The target is bacterial methionyl-tRNA formyltransferase.

Target sequence: MTLRITIASSADSWIHPYVDQLETSLKTAGHEVRRVTSAAELTEGDLCFLLGCGFLVSSERLALHRHNLVVHESALPEGRGWSPMTWQVLEGKSEIPITLFEAAEAVDAGPIYLQDTMRFSGHELVEDLRAIQGSSTVDLCERFVAEFPGIVERARPQEGEASVYARRGPEDSRLDPEVSLRDQFNLLRVVDNERYPAFFELEGRRYVLQITRDEEA

Starting binder: GQQEDLKTTIALLEKLLPRVTHQEIRDMLEEAIVFSKENLAAWGRFTPEDRSLVIMHVIDALERIIEQVKKLGLDLQFLIDALKAIIKMLKAN

Here is the predicted structure of the unmutated complex.
């Protein structure tokens, strides 16, 4: 069965190389695939994947598709909100759940279709973290399409205690110059050298710190 | 509280919208308005956690509008100032 599939992502999201892979895979499987970068561009279709999507999508626009699918990096209902993978890395976790679920009236509260676990060694910097997250996201989306429509009947409600992660901003990349690199390493793992680099202040001056792994030494 | 702040946000955004002619910025404002109205209509059915998450999403949307106005170099300082005031109000609760 040929499906009309939309992939919606913010234009500046890091996820686009992985969405490119997903688009290619779904087209090879015989589906029609459209890419949009705003809610205004949404048109009628069968499935909408909201991946790396920072813009709001109203219920009226969600109704343009039979199912609207979101991928979130937590064991929902735990870790609703923003940057769940970043928060869990900061908390010291090396195994981070990733959940594919339906967009619902209550944000991040829809039924779960698929869940998997991402595993990290502890040395990964942001690009490595994104590679694992991106490939896991692609895998979940591909599995949903391959099992559609039967997978819809296997949806499970979220159960358990909810928690919410707050949005992080550029000031959250602040290092304390009086704290060791070791004690701040997980912060260094999640900063983006280009978008929200680590920084510190020393005697009233601000210094930006960029971290790269020395793979040649 | 949060419900009244959301009502105020909608009213203020609706007053700002006609003064903005740039289509992309208008689209972002309209999405924020519609999202806010839909969640306000459902407010009584939400848990406190759901309500907090709605407010956080509205704040995020307004911050993204400010960022986009600056990125595009648009002469919309009145909008930036108004959105910052709304964000401050929403964060206070």
């Amino acid at each position: 069965m040929t499906l009309r599939i939309t992939i919606a992502s913010s234009a500046d999201s890091w996820i686009h190389p992985y969405v490119d892979q997903l688009e290619t895979s779904l087209k090879t499987a015989g589906h029609e695939v459209r890419r949009v970068t705003s809610a205004a561009e949404l048109t009628e279709g069968d499935l909408c994947f909201l991946l790396g999507c920072g813009f709001l999508v109203s219920s009226e626009r969600l109704a343009l598709h039979r199912h609207n699918l979101v991928v979130h990096e937590s064991a929902l209902p735990e870790g609703r909100g923003w940057s769940p993978m970043t928060w869990q890395v900061l908390e010291g976790k090396s195994e981070i759940p990733i959940t594919l679920f339906e967009a619902a009236e209550a944000v991040d509260a829809g039924p779960i279709y698929l869940q998997d676990t991402m595993r990290f060694s502890g040395h990964e910097l942001v690009e490595d973290l994104r590679a694992i997250q991106g490939s896991s996201t692609v895998d979940l989306c591909e599995r949903f399409v391959a099992e559609f429509p039967g997978i819809v009947e296997r949806a499970r409600p979220q159960e358990g205690e909810a928690s919410v992660y707050a949005r992080r901003g550029p000031e959250d990349s602040r290092l304390d110059p009086e704290v060791s690199l070791r004690d701040q390493f997980n912060l260094l793992r999640v900063v983006d050298n280009e978008r929200y680099p680590a920084f510190f202040e020393l005697e009233g001056r601000r210094y930006v710190l960029q971290i790269t792994r020395d793979e040649e030494a | 509280g949060q419900q009244e702040d959301l009502k105020t946000t909608i009213a203020l955004l609706e007053k700002l919208l006609p003064r903005v002619t740039h289509q992309e910025i208008r689209d972002m404002l309209e999405e924020a308005i519609v999202f806010s109205k839909e969640n306000l209509a459902a407010w009584g059915r939400f848990t406190p956690e759901d309500r907090s998450l709605v407010i956080m999403h509205v704040i995020d949307a307004l911050e993204r509008i400010i960022e986009q106005v600056k990125k595009l170099g648009l002469d919309l300082q009145f909008l930036i100032d108004a959105l910052k005031a709304i964000i401050k109000m929403l964060k206070a609760n």

All structures and binding effects described here come from computational prediction rather than measurement.

In the binder's third helix, L53 rests against the target's W82, V107 and D108. What does the mutation L53→V do?

Result: This candidate is predicted to bind worse, so the start remains the working design. Valine keeps target V107 and meets V164 but loses W82 and D108, probably because it lacks leucine's reach.

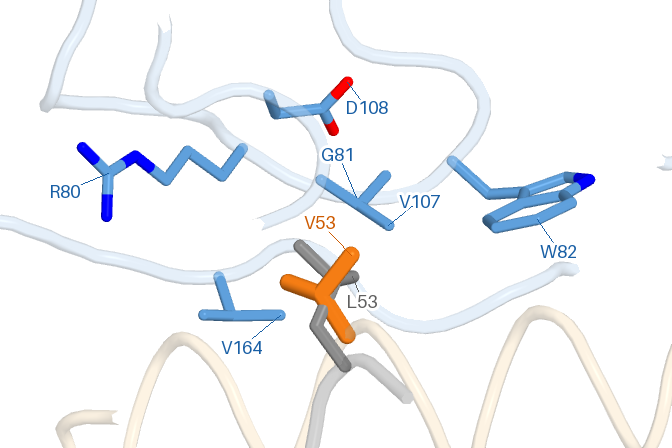
L53→V near target W82, V107, D108 and V164, with the old side chain gray, the new one orange and target residues blue. Dashes in these pictures mark polar contacts in a single prediction; only those that persist from model to model count as bonds in the text.

Binder D50, in the same helix, forms a salt bridge with target R80. How does D50→E fare?

Result: It is predicted to bind better and becomes the working design. Glutamate keeps the bridge and also touches target A106, while binder E31 gains contacts with target L56 and S58. The extra methylene likely adds packing without sacrificing charge pairing.

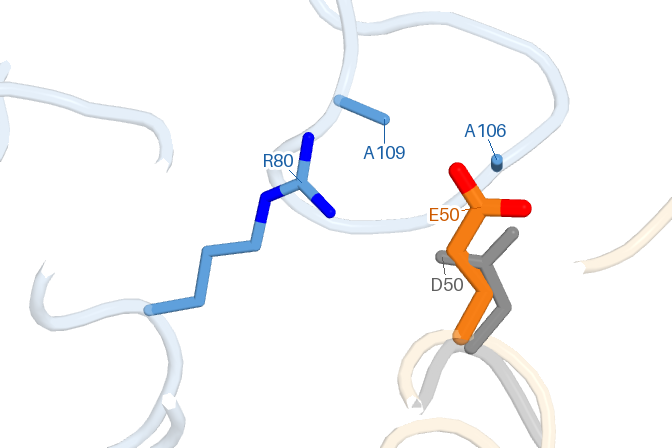
D50→E beside target R80 and A106.

In the binder's second helix, F35 lies against target L56 and V107. What follows from F35→W?

Result: Predicted binding is better, and W35 is carried forward. Its partners are unchanged, but the larger ring may cover this hydrophobic patch more fully.

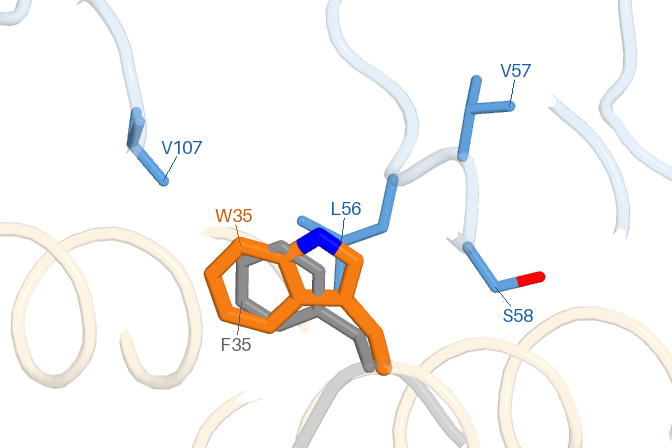
F35→W with target L56 and V107.

On the binder's second helix, E31 contacts target A39, L56, S58 and R61, and N39 grazes target E105. On the third, E50 touches target A106, and R64 hydrogen-bonds to target G54. What about E31→K/N39→Y/E50→P/R64→E?

Result: The candidate is predicted to bind far worse and is dropped. It cannot be placed reliably on the target, so its contacts are unknown. Lysine may repel target R61 and proline may disturb the helix, but no mutation can be singled out.

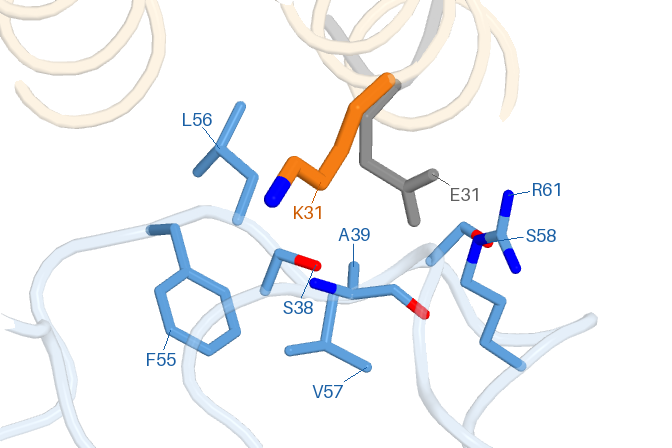
E31→K, overlaid on the working design's pose, near target A39, S58 and R61.

Binder W35 spans target L56 and V107. How does W35→M compare?

Result: Far worse binding is predicted, so tryptophan stays. Methionine touches target L56 but not V107, and binder E31 loses its contacts with target L56 and S58. The order of tryptophan, phenylalanine, then methionine suggests that this patch rewards a broad aromatic surface.

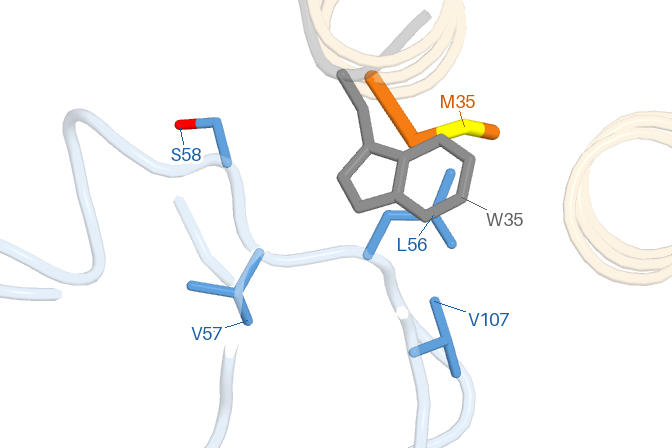
W35→M beside target L56, S58 and V107.

In the working design, E50 sits against target A106. What is the effect of E50→F?

Result: With phenylalanine the binder is predicted to bind worse, and E50 is retained. The ring reaches target A106 and V107, but binder A42 and F46 lose their packing against the target's E105–A106 stretch. Its bulk may displace these neighbours, and it cannot pair with target R80 as either acid can.

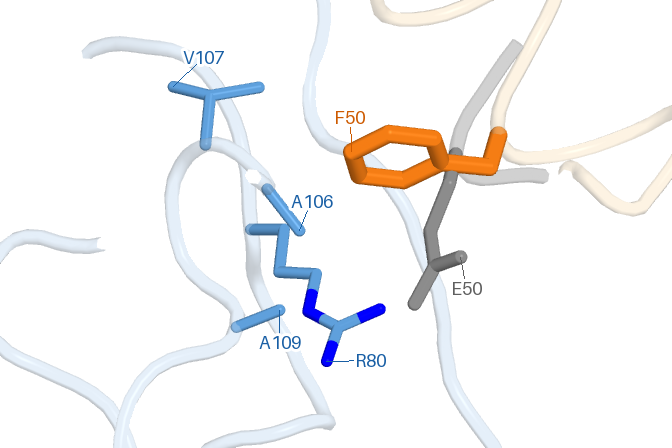
E50→F among target R80, A106 and V107.

Binder N39 brushes target E105, with which binder R45 forms a salt bridge. On the third helix, E49 pairs with target R80 and touches A162 and V164, while D60 pairs with target R167 and touches W82. What does N39→K/R45→H/E49→W/D60→Q do?

Result: This combination is predicted to bind worse and is set aside. K39 hydrogen-bonds to the backbone of target E105, and Q60 to target G54 and W82. However, H45 has no lasting contact, and W49 keeps only target V164. The lost salt bridges may together outweigh the new hydrogen bonds.

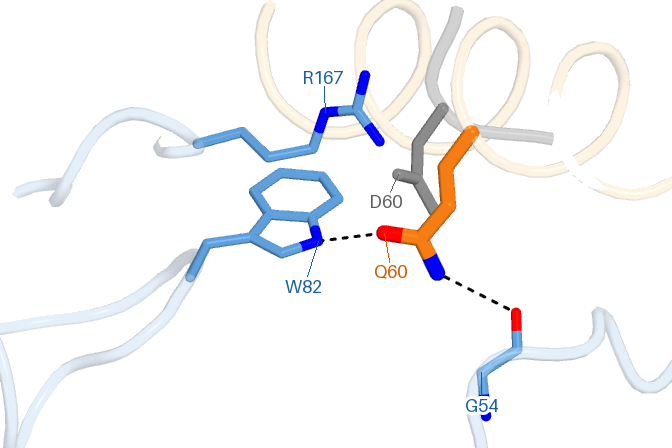
D60→Q with target G54, W82 and R167.

Binder R64 touches target G54 and hydrogen-bonds to its backbone, close to the target's positive R167. How does R64→Q turn out?

Result: Predicted binding is about the same, and R64 stays. Glutamine preserves the hydrogen bond, and relief from charge repulsion may offset the packing it gives up.

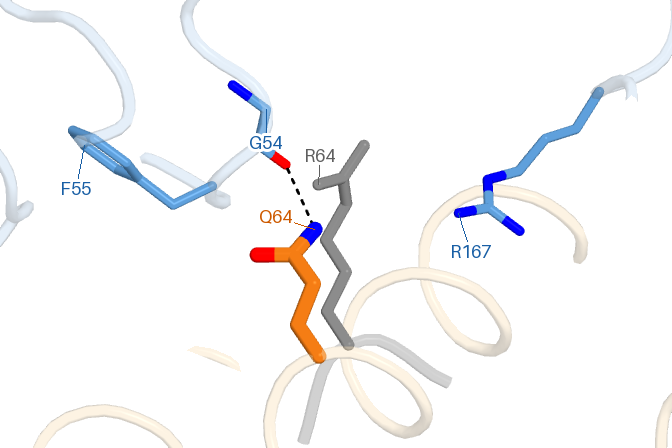
R64→Q near target G54 and R167.

H57, in the binder's third helix, nestles against target W82 and V107. What happens with H57→K?

Result: The candidate is expected to bind about equally well, and the working design keeps histidine. Lysine meets the same residues, its aliphatic stem perhaps standing in for the ring.

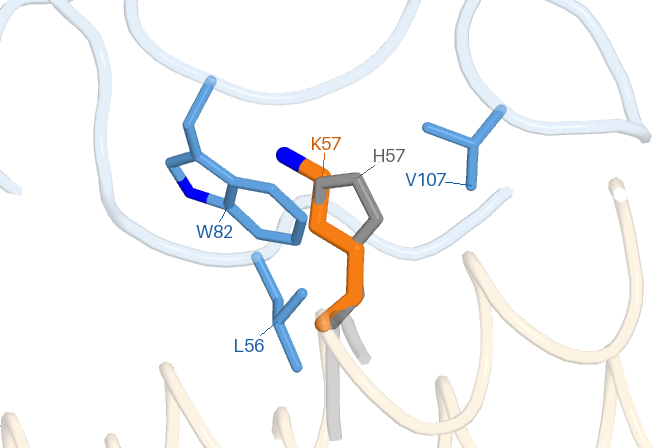
H57→K beside target W82 and V107.

Among their other contacts, binder E31 and E49 form salt bridges with target R61 and R80 respectively, while third-helix D60 and E63 pair with target R167. What comes of E31→W/E49→D/D60→W/E63→Y?

Result: It is predicted to bind far worse and is not kept. No trustworthy bound arrangement emerges. Replacing acids with bulky aromatics beside target arginines plausibly removes attraction and adds crowding, though the individual effects cannot be separated.

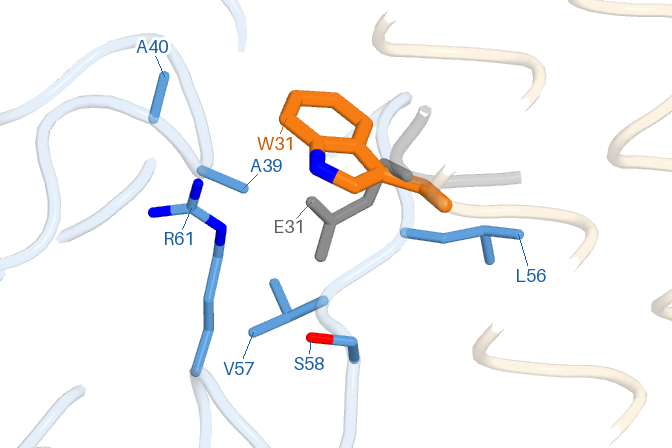
E31→W near target A39, L56, S58 and R61.

E38, in the binder's second helix, lies along target S58 and S59, hydrogen-bonding to the S59 side chain and the backbone of S59 and E60. What does E38→K do?

Result: The prediction is far worse binding, so E38 remains. Lysine only grazes target S59, and binder E31 loses its packing against target R61. Lysine cannot accept hydrogen bonds, which this site seems to require.

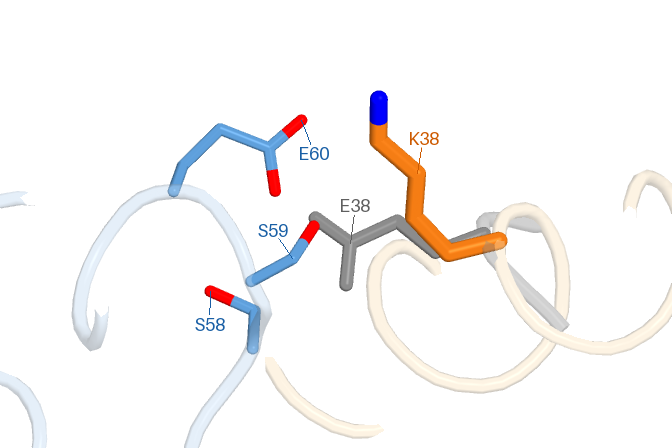
E38→K with target S58, S59 and E60.

Binder L16, in the first helix, has no persistent target contact, and E38 hydrogen-bonds to target S59 and E60. Binder E49 meets target R80, A162 and V164, and third-helix M56 touches target W82, V164 and A166. How does L16→R/E38→Q/E49→I/M56→D fare?

Result: This candidate is predicted to bind better, and all four mutations enter the working design. R16 still makes no lasting contact, and Q38 keeps the hydrogen bonding to target S59. I49 retains target A162 and V164 without the salt bridge, and D56 touches only target W82. Glutamine can accept hydrogen bonds and isoleucine may suit its nonpolar partners, but the contacts do not explain the gain, and no single mutation can be credited.

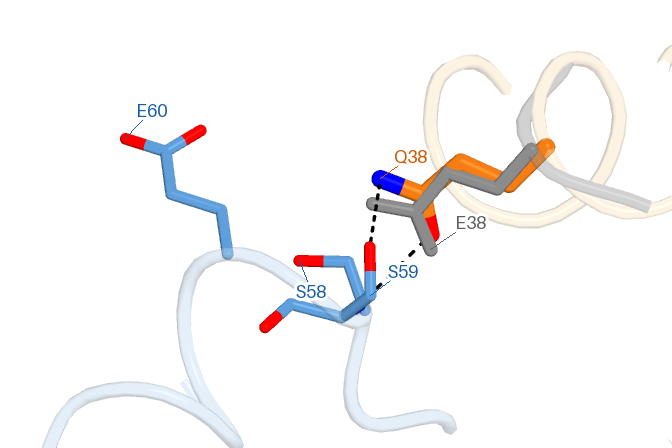
E38→Q beside target S58, S59 and E60.

Binder D60 leans on target W82 and forms a salt bridge with R167. What follows from D60→S?

Result: Little changes in predicted binding, and D60 is kept. Serine retains only target W82, but binder Q38 gains a hydrogen bond to target E60, and binder R64 a salt bridge with target D12. These may compensate for the lost pairing.

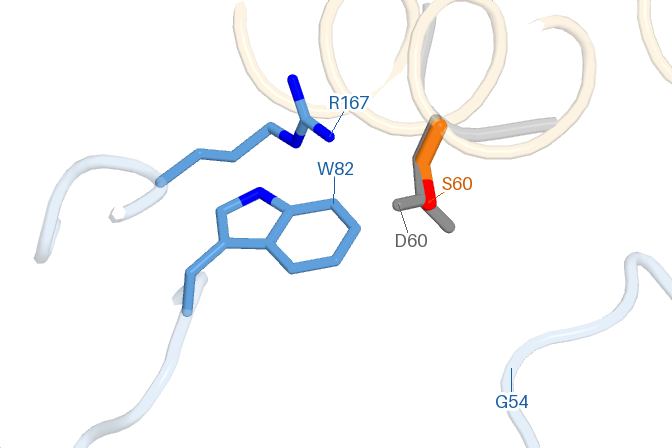
D60→S near target W82 and R167.

Binder I49 covers target A162 and V164. How does I49→L compare?

Result: The two are predicted to bind about equally, so I49 stays. Leucine has the same partners, and binder L53 gains contact with target V164. This patch appears indifferent to where the side chain branches.

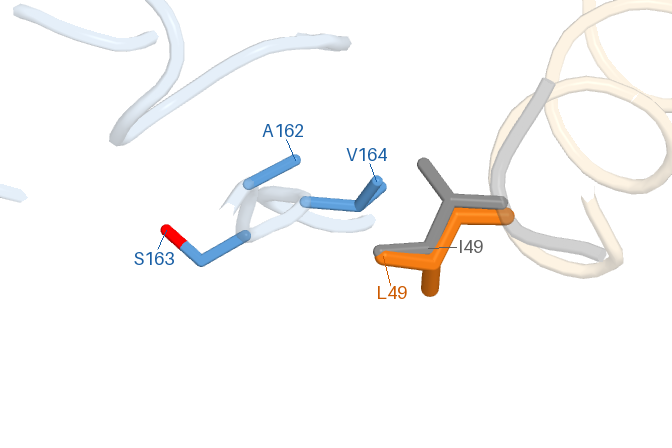
I49→L with target A162 and V164.

Binder E31 touches target A39 and L56, hydrogen-bonds to S58 and forms a salt bridge with R61. What is the effect of E31→Q?

Result: Predicted binding is essentially unchanged, and E31 is retained. Glutamine loses target L56 and R61 but keeps A39 and the hydrogen bonding to S58, suggesting that the charge is dispensable here.

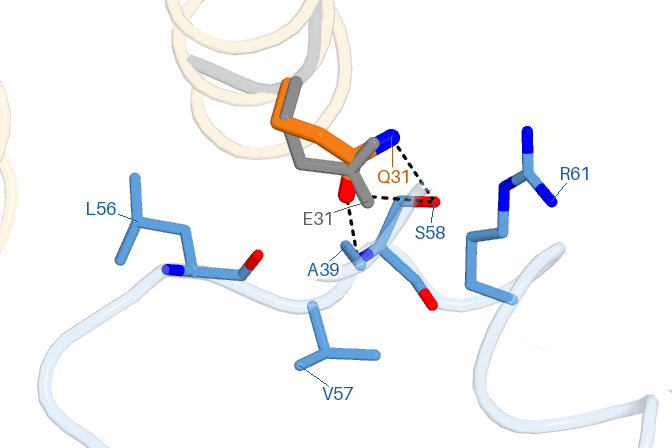
E31→Q among target A39, L56, S58 and R61.

The best design overall carries L16→R/F35→W/E38→Q/E49→I/D50→E/M56→D and is predicted to bind far better than the start, with a confidently modelled interface.

Final sequence: GQQEDLKTTIALLEKRLPRVTHQEIRDMLEEAIVWSKQNLAAWGRFTPIERSLVIDHVIDALERIIEQVKKLGLDLQFLIDALKAIIKMLKAN

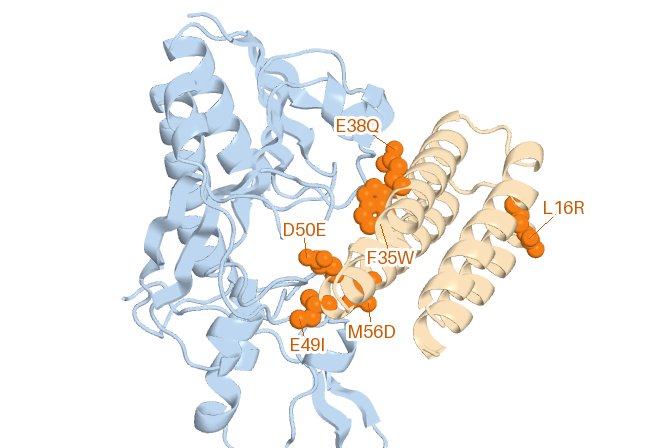
The final complex, with the target pale blue, the binder pale orange and side chains that differ from the start as orange spheres.

Against this target, the predictions favor an interface carried by the binder's second and third helices. Position 35 does best with a large aromatic, tryptophan, over target L56 and V107. Position 53 prefers leucine to the shorter valine, and position 50 prefers glutamate, which can reach both R80 and A106 on the target. Positions 31 and 38 appear to need hydrogen-bond acceptors, glutamate or glutamine, facing target S58 and S59. There is more freedom at binder positions 49 (isoleucine or leucine), 57 (histidine or lysine), 60 (aspartate or serine) and 64 (arginine or glutamine).

The predictions argue against methionine at binder position 35, lysine at 38 and phenylalanine at 50. They also disfavor combinations that strip several salt bridges at once, or that join charge reversals with a helix proline.